# Editing a nanobody against a Xanthomonas LprI-like protein

The target is a lysozyme inhibitor LprI-like N-terminal domain-containing protein from Xanthomonas.

Target sequence, possibly a single domain of the protein: MLRPSYDTCISAAAGVTPTMQDCIDTEYEYQDGRLNTVYKALMAKLGDAEKNALREQQRKWISDRDEQCFYDPDSGQAGRVDAAECRLDMTAKRADELEAR

Starting nanobody, numbered sequentially rather than by an antibody scheme: QVQLVESGGGLVQAGGSLRLSCAASGLTFSDYHNGWFRQAPGKEREFVAAIRRSGMILYADSVKGRFTISRDNSKNTQYLQMNSLKPEDTAVYYCAAGEFGRIISVKSIQYWGQGTQVTVSS

Backbone model:
């Protein structure tokens, strides 16, 4: 889940694109770090076959995220922050999913 | 069953204003990224405005400063206030909702309304 401080940050940005991007970048750093932490902890518990399966799942997940949350340069500033939050949302959700295992 | 029902379209003189409404049943707007798209004759459906689930508000460059999107969660309804209308804004306007992905991409939209016509005369 995204932290409550992210919601506060977005609300305070009042639609100002650079400020919204700063909110996204800060939360992404946290959620990406959280995902890496949960992934490493899960890998440490798994046998070799399960490690390989999780590695393949994570590679596919990264590919799916990058495709689904692609930033089209022709979509302007709205497209940039839309794609960035798409990537943030998927990263936080993946951390939740791996944490529940 | 999910339904999105638009209202508020019509004919207006250039420089005028209209307010579109979209009431949802079968889903709760605050759980979704939601927004408005439009389609002019002979053109592709294009993004207009959105509220992402986070509360992030997005506008197409062509409407920024003239249109305002809002949402009333108690009525499960979103609105598009359209001011300073131009003949180029003439289109069918569609209410949209998506659970995942980019709200500006038509491919990410799970639910569409039936559309409401907006015609701006010069």
């Amino acid at each position: 889940m995204l932290r409550p401080s992210y919601d506060t940050c977005i609300s305070a940005a009042a639609g100002v694109t650079p400020t919204m991007q700063d909110c996204i970048d800060t939360e992404y750093e946290y959620q990406d770090g959280r995902l890496n932490t949960v992934y490493k902890a899960l890998m440490a518990k798994l046998g070799d076959a399960e490690k390989n399966a999780l590695r393949e799942q994570q590679r596919k997940w990264i590919s799916d995220r990058d495709e689904q949350c692609f930033y089209d340069p022709d979509s302007g500033q709205a497209g940039r922050v839309d794609a960035a939050e798409c990537r943030l949302d998927m990263t936080a959700k993946r951390a939740d999913e791996l944490e529940a295992r | 069953q999910v339904q999105l029902v638009e209202s508020g379209g019509g004919l207006v003189q250039a420089g005028g204003s209209l307010r579109l409404s979209c009431a949802a049943s079968g889903l709760t707007f605050s759980d979704y990224h939601n927004g408005w798209f439009r389609q002019a004759p002979g053109k592709e459906r294009e993004f207009v405005a959105a509220i992402r689930r986070s509360g992030m508000i997005l506008y197409a460059d062509s409407v920024k400063g003239r249109f305002t999107i809002s949402r009333d969660n108690s009525k499960n309804t979103q609105y598009l206030q359209m001011n300073s209308l131009k003949p180029e804004d003439t289109a069918v306007y569609y209410c949209a909702a998506g659970e995942f992905g980019r709200i500006i991409s038509v491919k990410s939209i799970q639910y569409w309304g039936q559309g409401t016509q907006v015609t701006v005369s010069s």

All structures and binding effects here are predictions from computer-built interfaces, not measurements.

## Round 1: I57P and I104M

Together, I57P in CDR2 and I104M in CDR3 are expected to enhance affinity over the starting design. I57 only grazes target M20, whereas proline rests against target loop residue G15. M104 keeps the backbone hydrogen bond and packing that isoleucine has with target D82, and also reaches target A78 and G79. A longer, flexible side chain plausibly suits these small helical residues, though either edit could supply the gain. This variant becomes the incumbent.

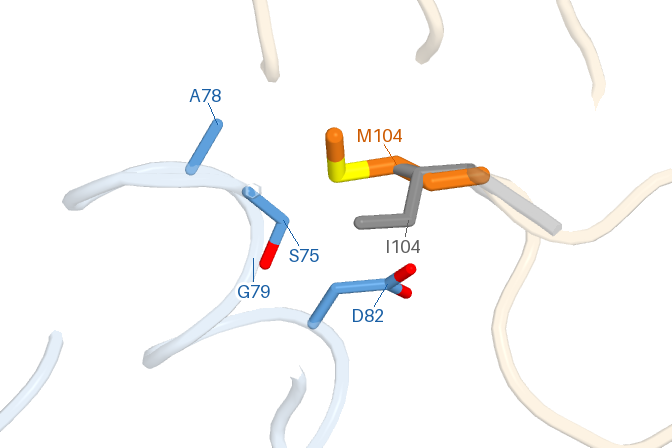
I104M beside target S75, A78, G79 and D82, with the old side chain gray, the new one orange and target residues blue. In every panel, a dashed line is a polar contact in that particular model; some don't hold up in repeat predictions, and the text doesn't count them.

## Round 2: R53D and S54D

With R53D and S54D in CDR2, computed binding goes down sharply. In the incumbent, R53 forms a salt bridge with target D89, and S54 hydrogen-bonds to target E85. The variant has no reliable modelled position, probably because it brings negative charges to an already acidic helix. The incumbent stays.

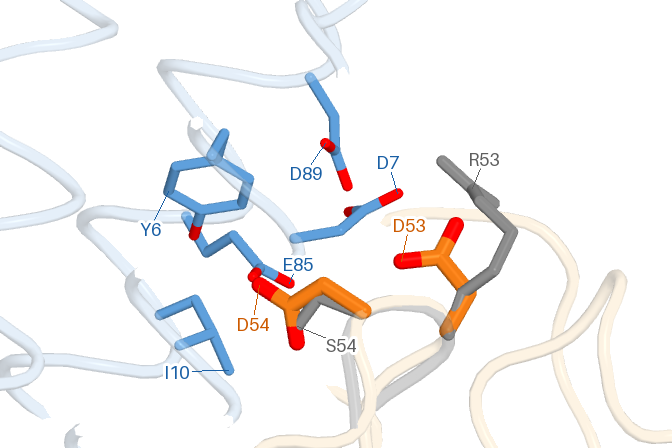
R53D and S54D, overlaid on the incumbent's pose, near target Y6, D7, I10, E85 and D89.

## Round 3: R53N and R102H

R53N in CDR2 and R102H in CDR3 are expected to reduce affinity greatly. The incumbent's R102 hydrogen-bonds to the backbone of target Q68 and F70 and lies against target C69, F70, D82, A83 and C86. Both replacements are shorter and largely uncharged, which may explain why no convincing complex emerges. Neither is kept.

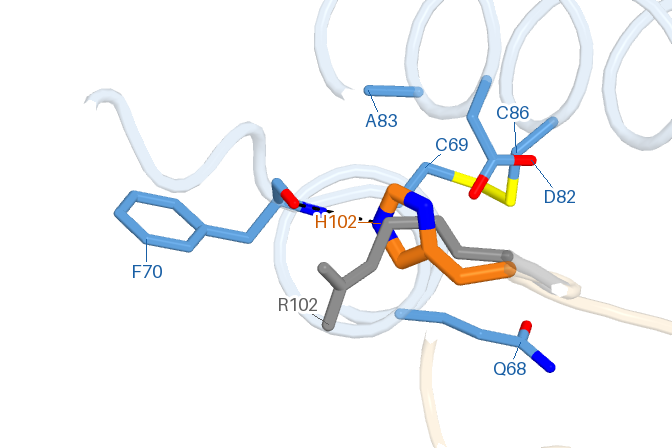
R102H among target Q68, C69, F70, D82, A83 and C86.

## Round 4: G55R and R102S

Computed binding falls steeply with G55R in CDR2 and R102S in CDR3. R55, like glycine, only brushes target I10. S102 hydrogen-bonds to target D82 but gives up arginine's broad footprint. Elsewhere in the binder, H33 gains a hydrogen bond to target D89, while M104 loses its backbone bond to target D82. The new bonds apparently cannot offset the losses, and the incumbent holds.

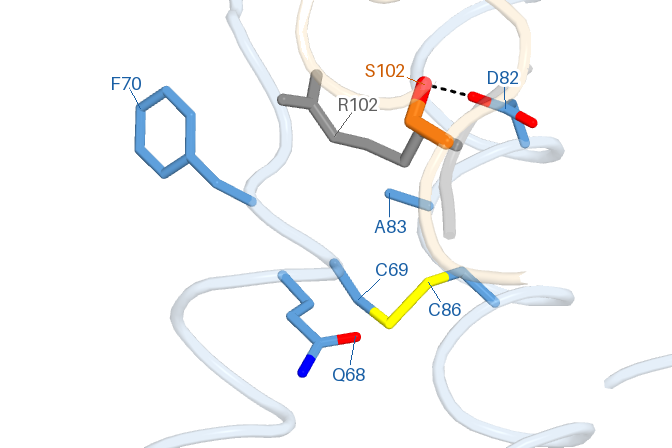
R102S with target Q68, C69, F70, D82, A83 and C86.

## Round 5: R53F and G101D

Pairing R53F in CDR2 with G101D in CDR3 brings a large drop in predicted affinity. The variant cannot be placed with confidence. Phenylalanine cannot reproduce the salt bridge to target D89, and aspartate adds bulk and negative charge where glycine skims target C86. Either could be responsible, and both are discarded.

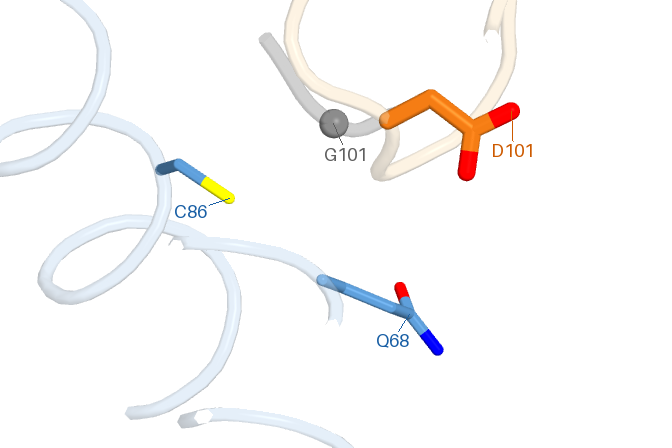
G101D near target Q68 and C86.

## Round 6: R52H and R53Y

The CDR2 edits R52H and R53Y are expected to weaken binding severely. The incumbent's R52 forms salt bridges with target D82, E85 and D89, which line one face of a helix. Replacing it and its neighbor with aromatic rings likely leaves these acids without partners. The binding geometry becomes uncertain, and the incumbent remains.

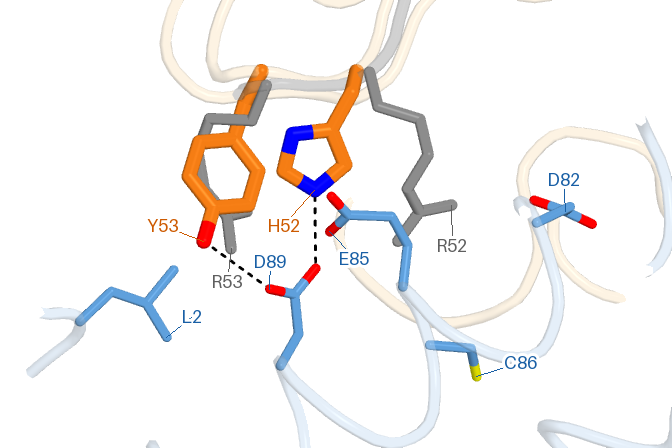
R52H and R53Y facing target L2, D82, E85, C86 and D89.

## Round 7: S54D and Y59W

Computed binding goes far down when S54D joins Y59W in CDR2. No dependable pose results. The binder's Y59 has only glancing contact with target A78, so its contacts say little about tryptophan. As in round 2, an aspartate replaces the hydrogen-bond donor to target E85, making repulsion a reasonable suspect. The pair is dropped.

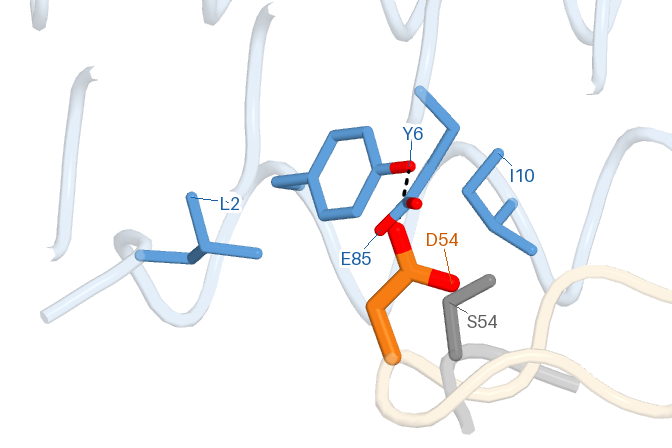
S54D near target L2, Y6, I10 and E85.

## Round 8: R52S and R102Y

R52S in CDR2 with R102Y in CDR3 is expected to reduce affinity substantially. Serine lacks the length and charge to bridge target D82, E85 and D89, and rigid tyrosine seems unlikely to mimic arginine's bonds to the backbone of target Q68 and F70. The complex is not confidently modelled, and the incumbent continues.

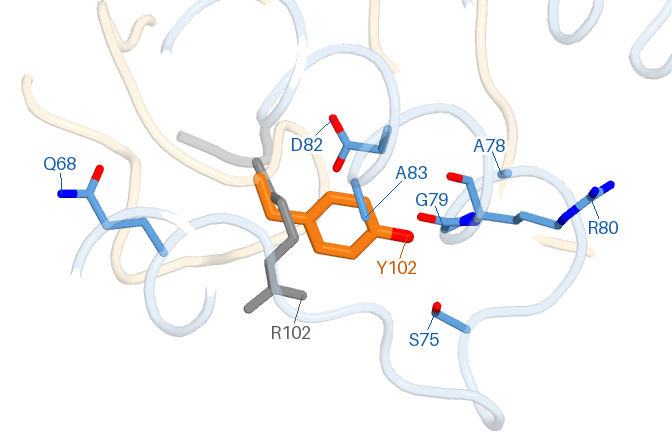
R102Y, superimposed on the incumbent's pose, with target Q68, S75, A78, G79, D82 and A83.

## Round 9: G55D and I103L

Predicted affinity drops markedly with G55D in CDR2 and I103L in CDR3. The binder's I103 hydrogen-bonds to target D82 through its backbone, which leucine could in principle also do. G55 has little contact, but the loop may need glycine's flexibility. With no trustworthy pose, the cause stays open. Both edits are set aside.

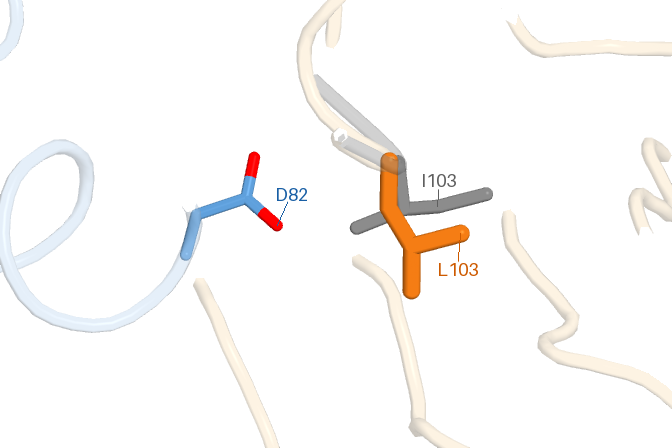
I103L next to target D82.

## Round 10: F100L and R102S

With F100L and R102S in CDR3, computed binding goes down. F100 lightly contacts target K93, and leucine makes similarly faint contact with target Q68 and K93. S102 again trades arginine's contacts for a hydrogen bond to target D82, with the same gain at binder H33 and loss at binder M104. Binder S54 also meets target I10. The decline is milder than in round 4, suggesting that G55R costs more than F100L. The incumbent is retained.

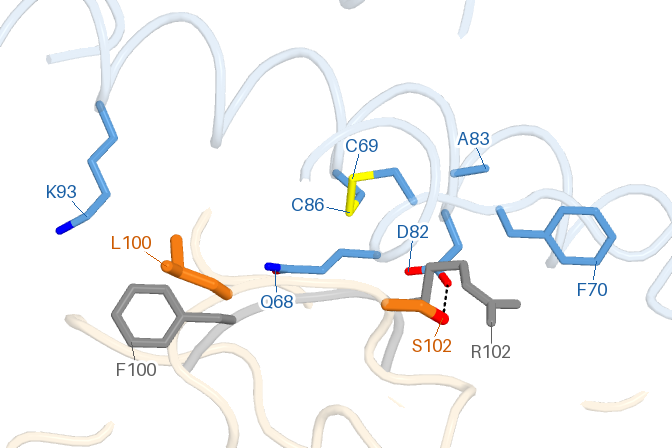
F100L and R102S with target Q68, C69, F70, D82, C86 and K93.

## Round 11: Y59R and G101S

Y59R in CDR2 and G101S in CDR3 are expected to lower affinity a great deal. The variant finds no credible placement, which the marginal original contacts with target A78 and C86 do not explain. Perhaps these binder positions support loop shape. Neither edit goes forward.

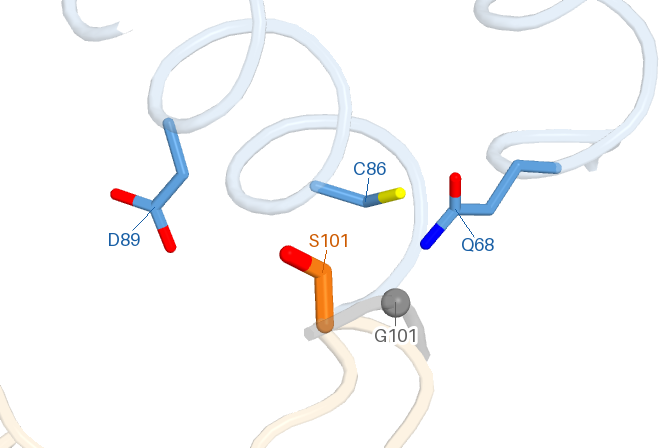
G101S beside target Q68, C86 and D89.

## Round 12: F29L and I103R

Computed binding goes up with F29L in CDR1 and I103R in CDR3. Binder position 29 has no lasting target contact before or after. Where I103 offers a backbone bond to target D82, R103 forms a salt bridge with it, hydrogen-bonds to the backbone of target F70, and lies against target C69, D82, A83 and C86.

R103 thus takes over much of the site of binder R102, which loses its contact with target C69 and its bonds to the backbone of target Q68 and F70. Binder R53 gains a salt bridge to target D7, while binder S54 and F100 reach target Y6 and L2, respectively. Better charge pairing is a plausible explanation, although F29L may contribute indirectly. Both edits join P57 and M104 in the new incumbent.

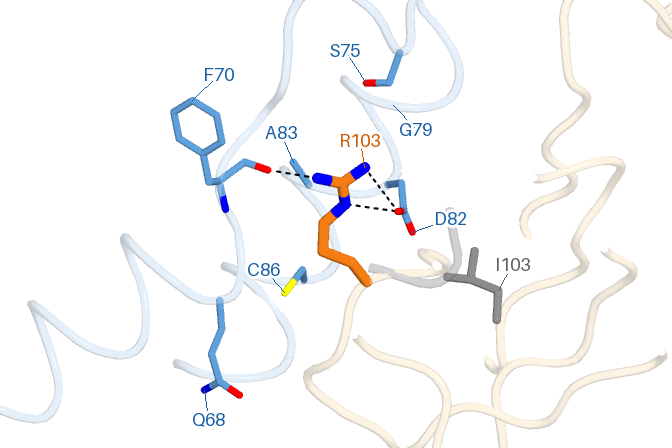
I103R among target Q68, F70, D82, A83 and C86.

## Round 13: L58I and F100L

L58I in CDR2 and F100L in CDR3 are expected to reduce affinity sharply. In the incumbent, L58 sits against target A78 and D82, and F100 now against target L2 and D89. Branching nearer the backbone at 58, or losing the ring at 100, may spoil the fit. The variant's pose is unresolved, and the incumbent stands.

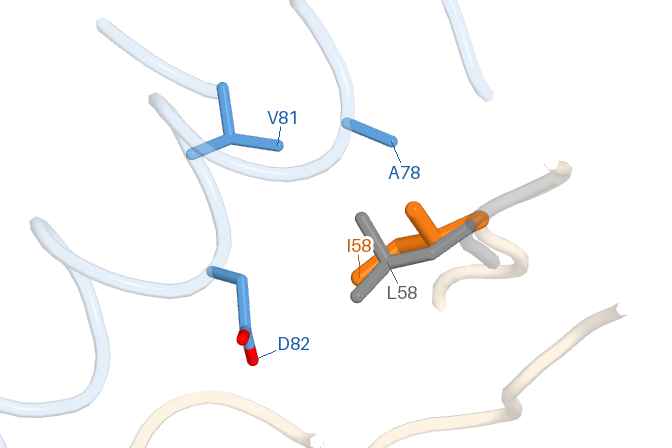
L58I, laid over the incumbent's pose, near target A78, V81 and D82.

## Round 14: R52K and P57L

For R52K and P57L in CDR2, computed binding is much lower. Lysine keeps the salt bridges to target D82 and E85 but misses D89. L57 loses proline's contact with target G15, and binder M56 loses contact with target E85. Arginine's broad charged tip may span the acids better than lysine's single amine, and proline may steady the loop. The incumbent keeps both.

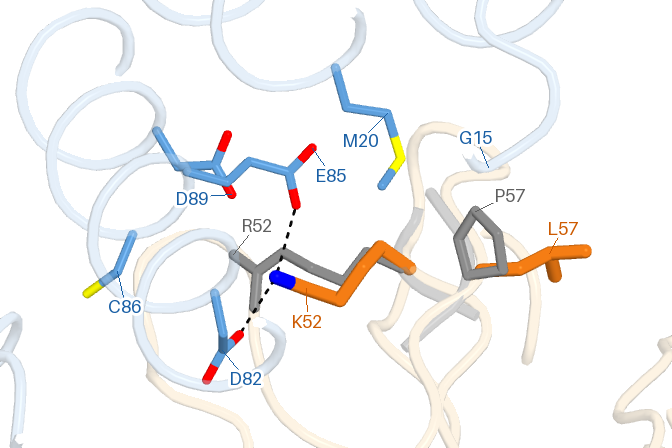
R52K and P57L with target G15, M20, D82, E85 and D89.

## Round 15: S54A and G101F

Combining S54A in CDR2 with G101F in CDR3 is expected to cut affinity heavily. S54 nestles against target Y6 and I10, and alanine removes its hydroxyl for bonding to target E85. Phenylalanine may crowd the spot where G101 passes target C86, D89 and M90. No reliable complex is obtained, and the pair is rejected.

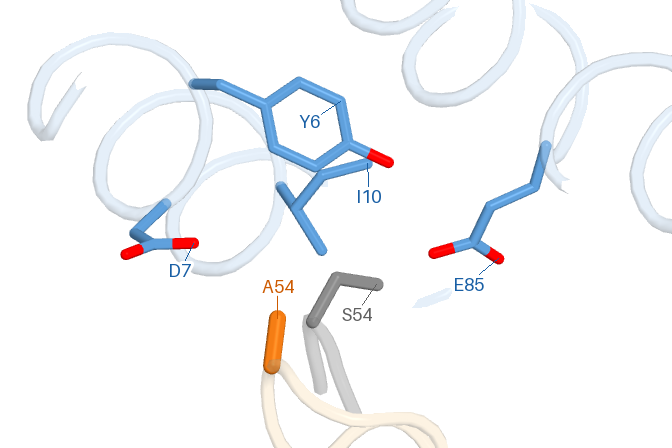
S54A beside target Y6, D7, I10 and E85.

## Round 16: R52W and S54M

Computed binding plunges with R52W and S54M in CDR2. These bulky, uncharged side chains cannot reproduce the salt bridges to target D82, E85 and D89 or serine's hydrogen bond to target E85. That mismatch probably explains why the variant has no well-defined pose. The incumbent is unchanged.

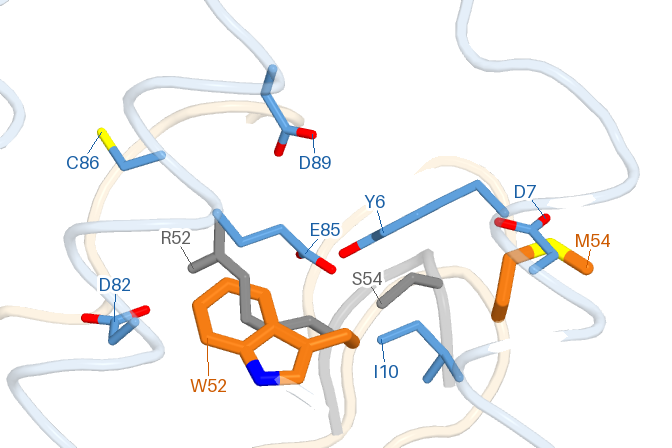
R52W and S54M, overlaid on the incumbent's pose, with target Y6, I10, D82, E85 and D89.

## What this target wants from a binder

The best design overall comes from round 12 and carries F29L, I57P, I103R and I104M. Its interface is confidently modelled, and its predicted affinity is far above that of the start.

Final sequence: QVQLVESGGGLVQAGGSLRLSCAASGLTLSDYHNGWFRQAPGKEREFVAAIRRSGMPLYADSVKGRFTISRDNSKNTQYLQMNSLKPEDTAVYYCAAGEFGRRMSVKSIQYWGQGTQVTVSS

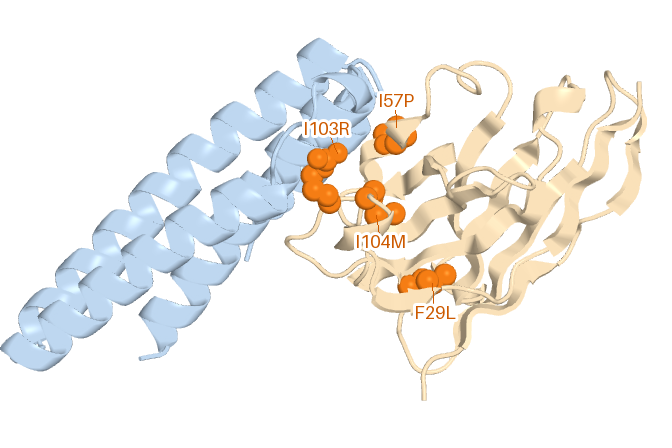
The final complex, with the target pale blue, the binder pale orange and side chains that differ from the start as orange spheres.

The predictions favor positive charges and hydrogen-bond donors facing the target's acids. On the binder, that means arginine at 52 for target D82, E85 and D89, at 53 for target D7, and at 103 for target D82 and the F70 backbone. Binder S54 supplies a small hydroxyl for target E85, H33 bonds to target D89, R102 bonds to target Q68, and the M104 backbone bonds to target D82.

Around this polar center, the models favor nonpolar binder side chains: M56 against target I10, M20, I24 and V81, P57 against target G15, L58 against target A78, and F100 against target L2.

Because edits come in pairs, the cautions are inferences. The predictions argue against putting acids at binder positions 53 to 55, replacing the arginines at 52, 53 and 102, or adding side chains at G55 and G101. Even the conservative swaps R52K and L58I appear in variants with much weaker computed binding.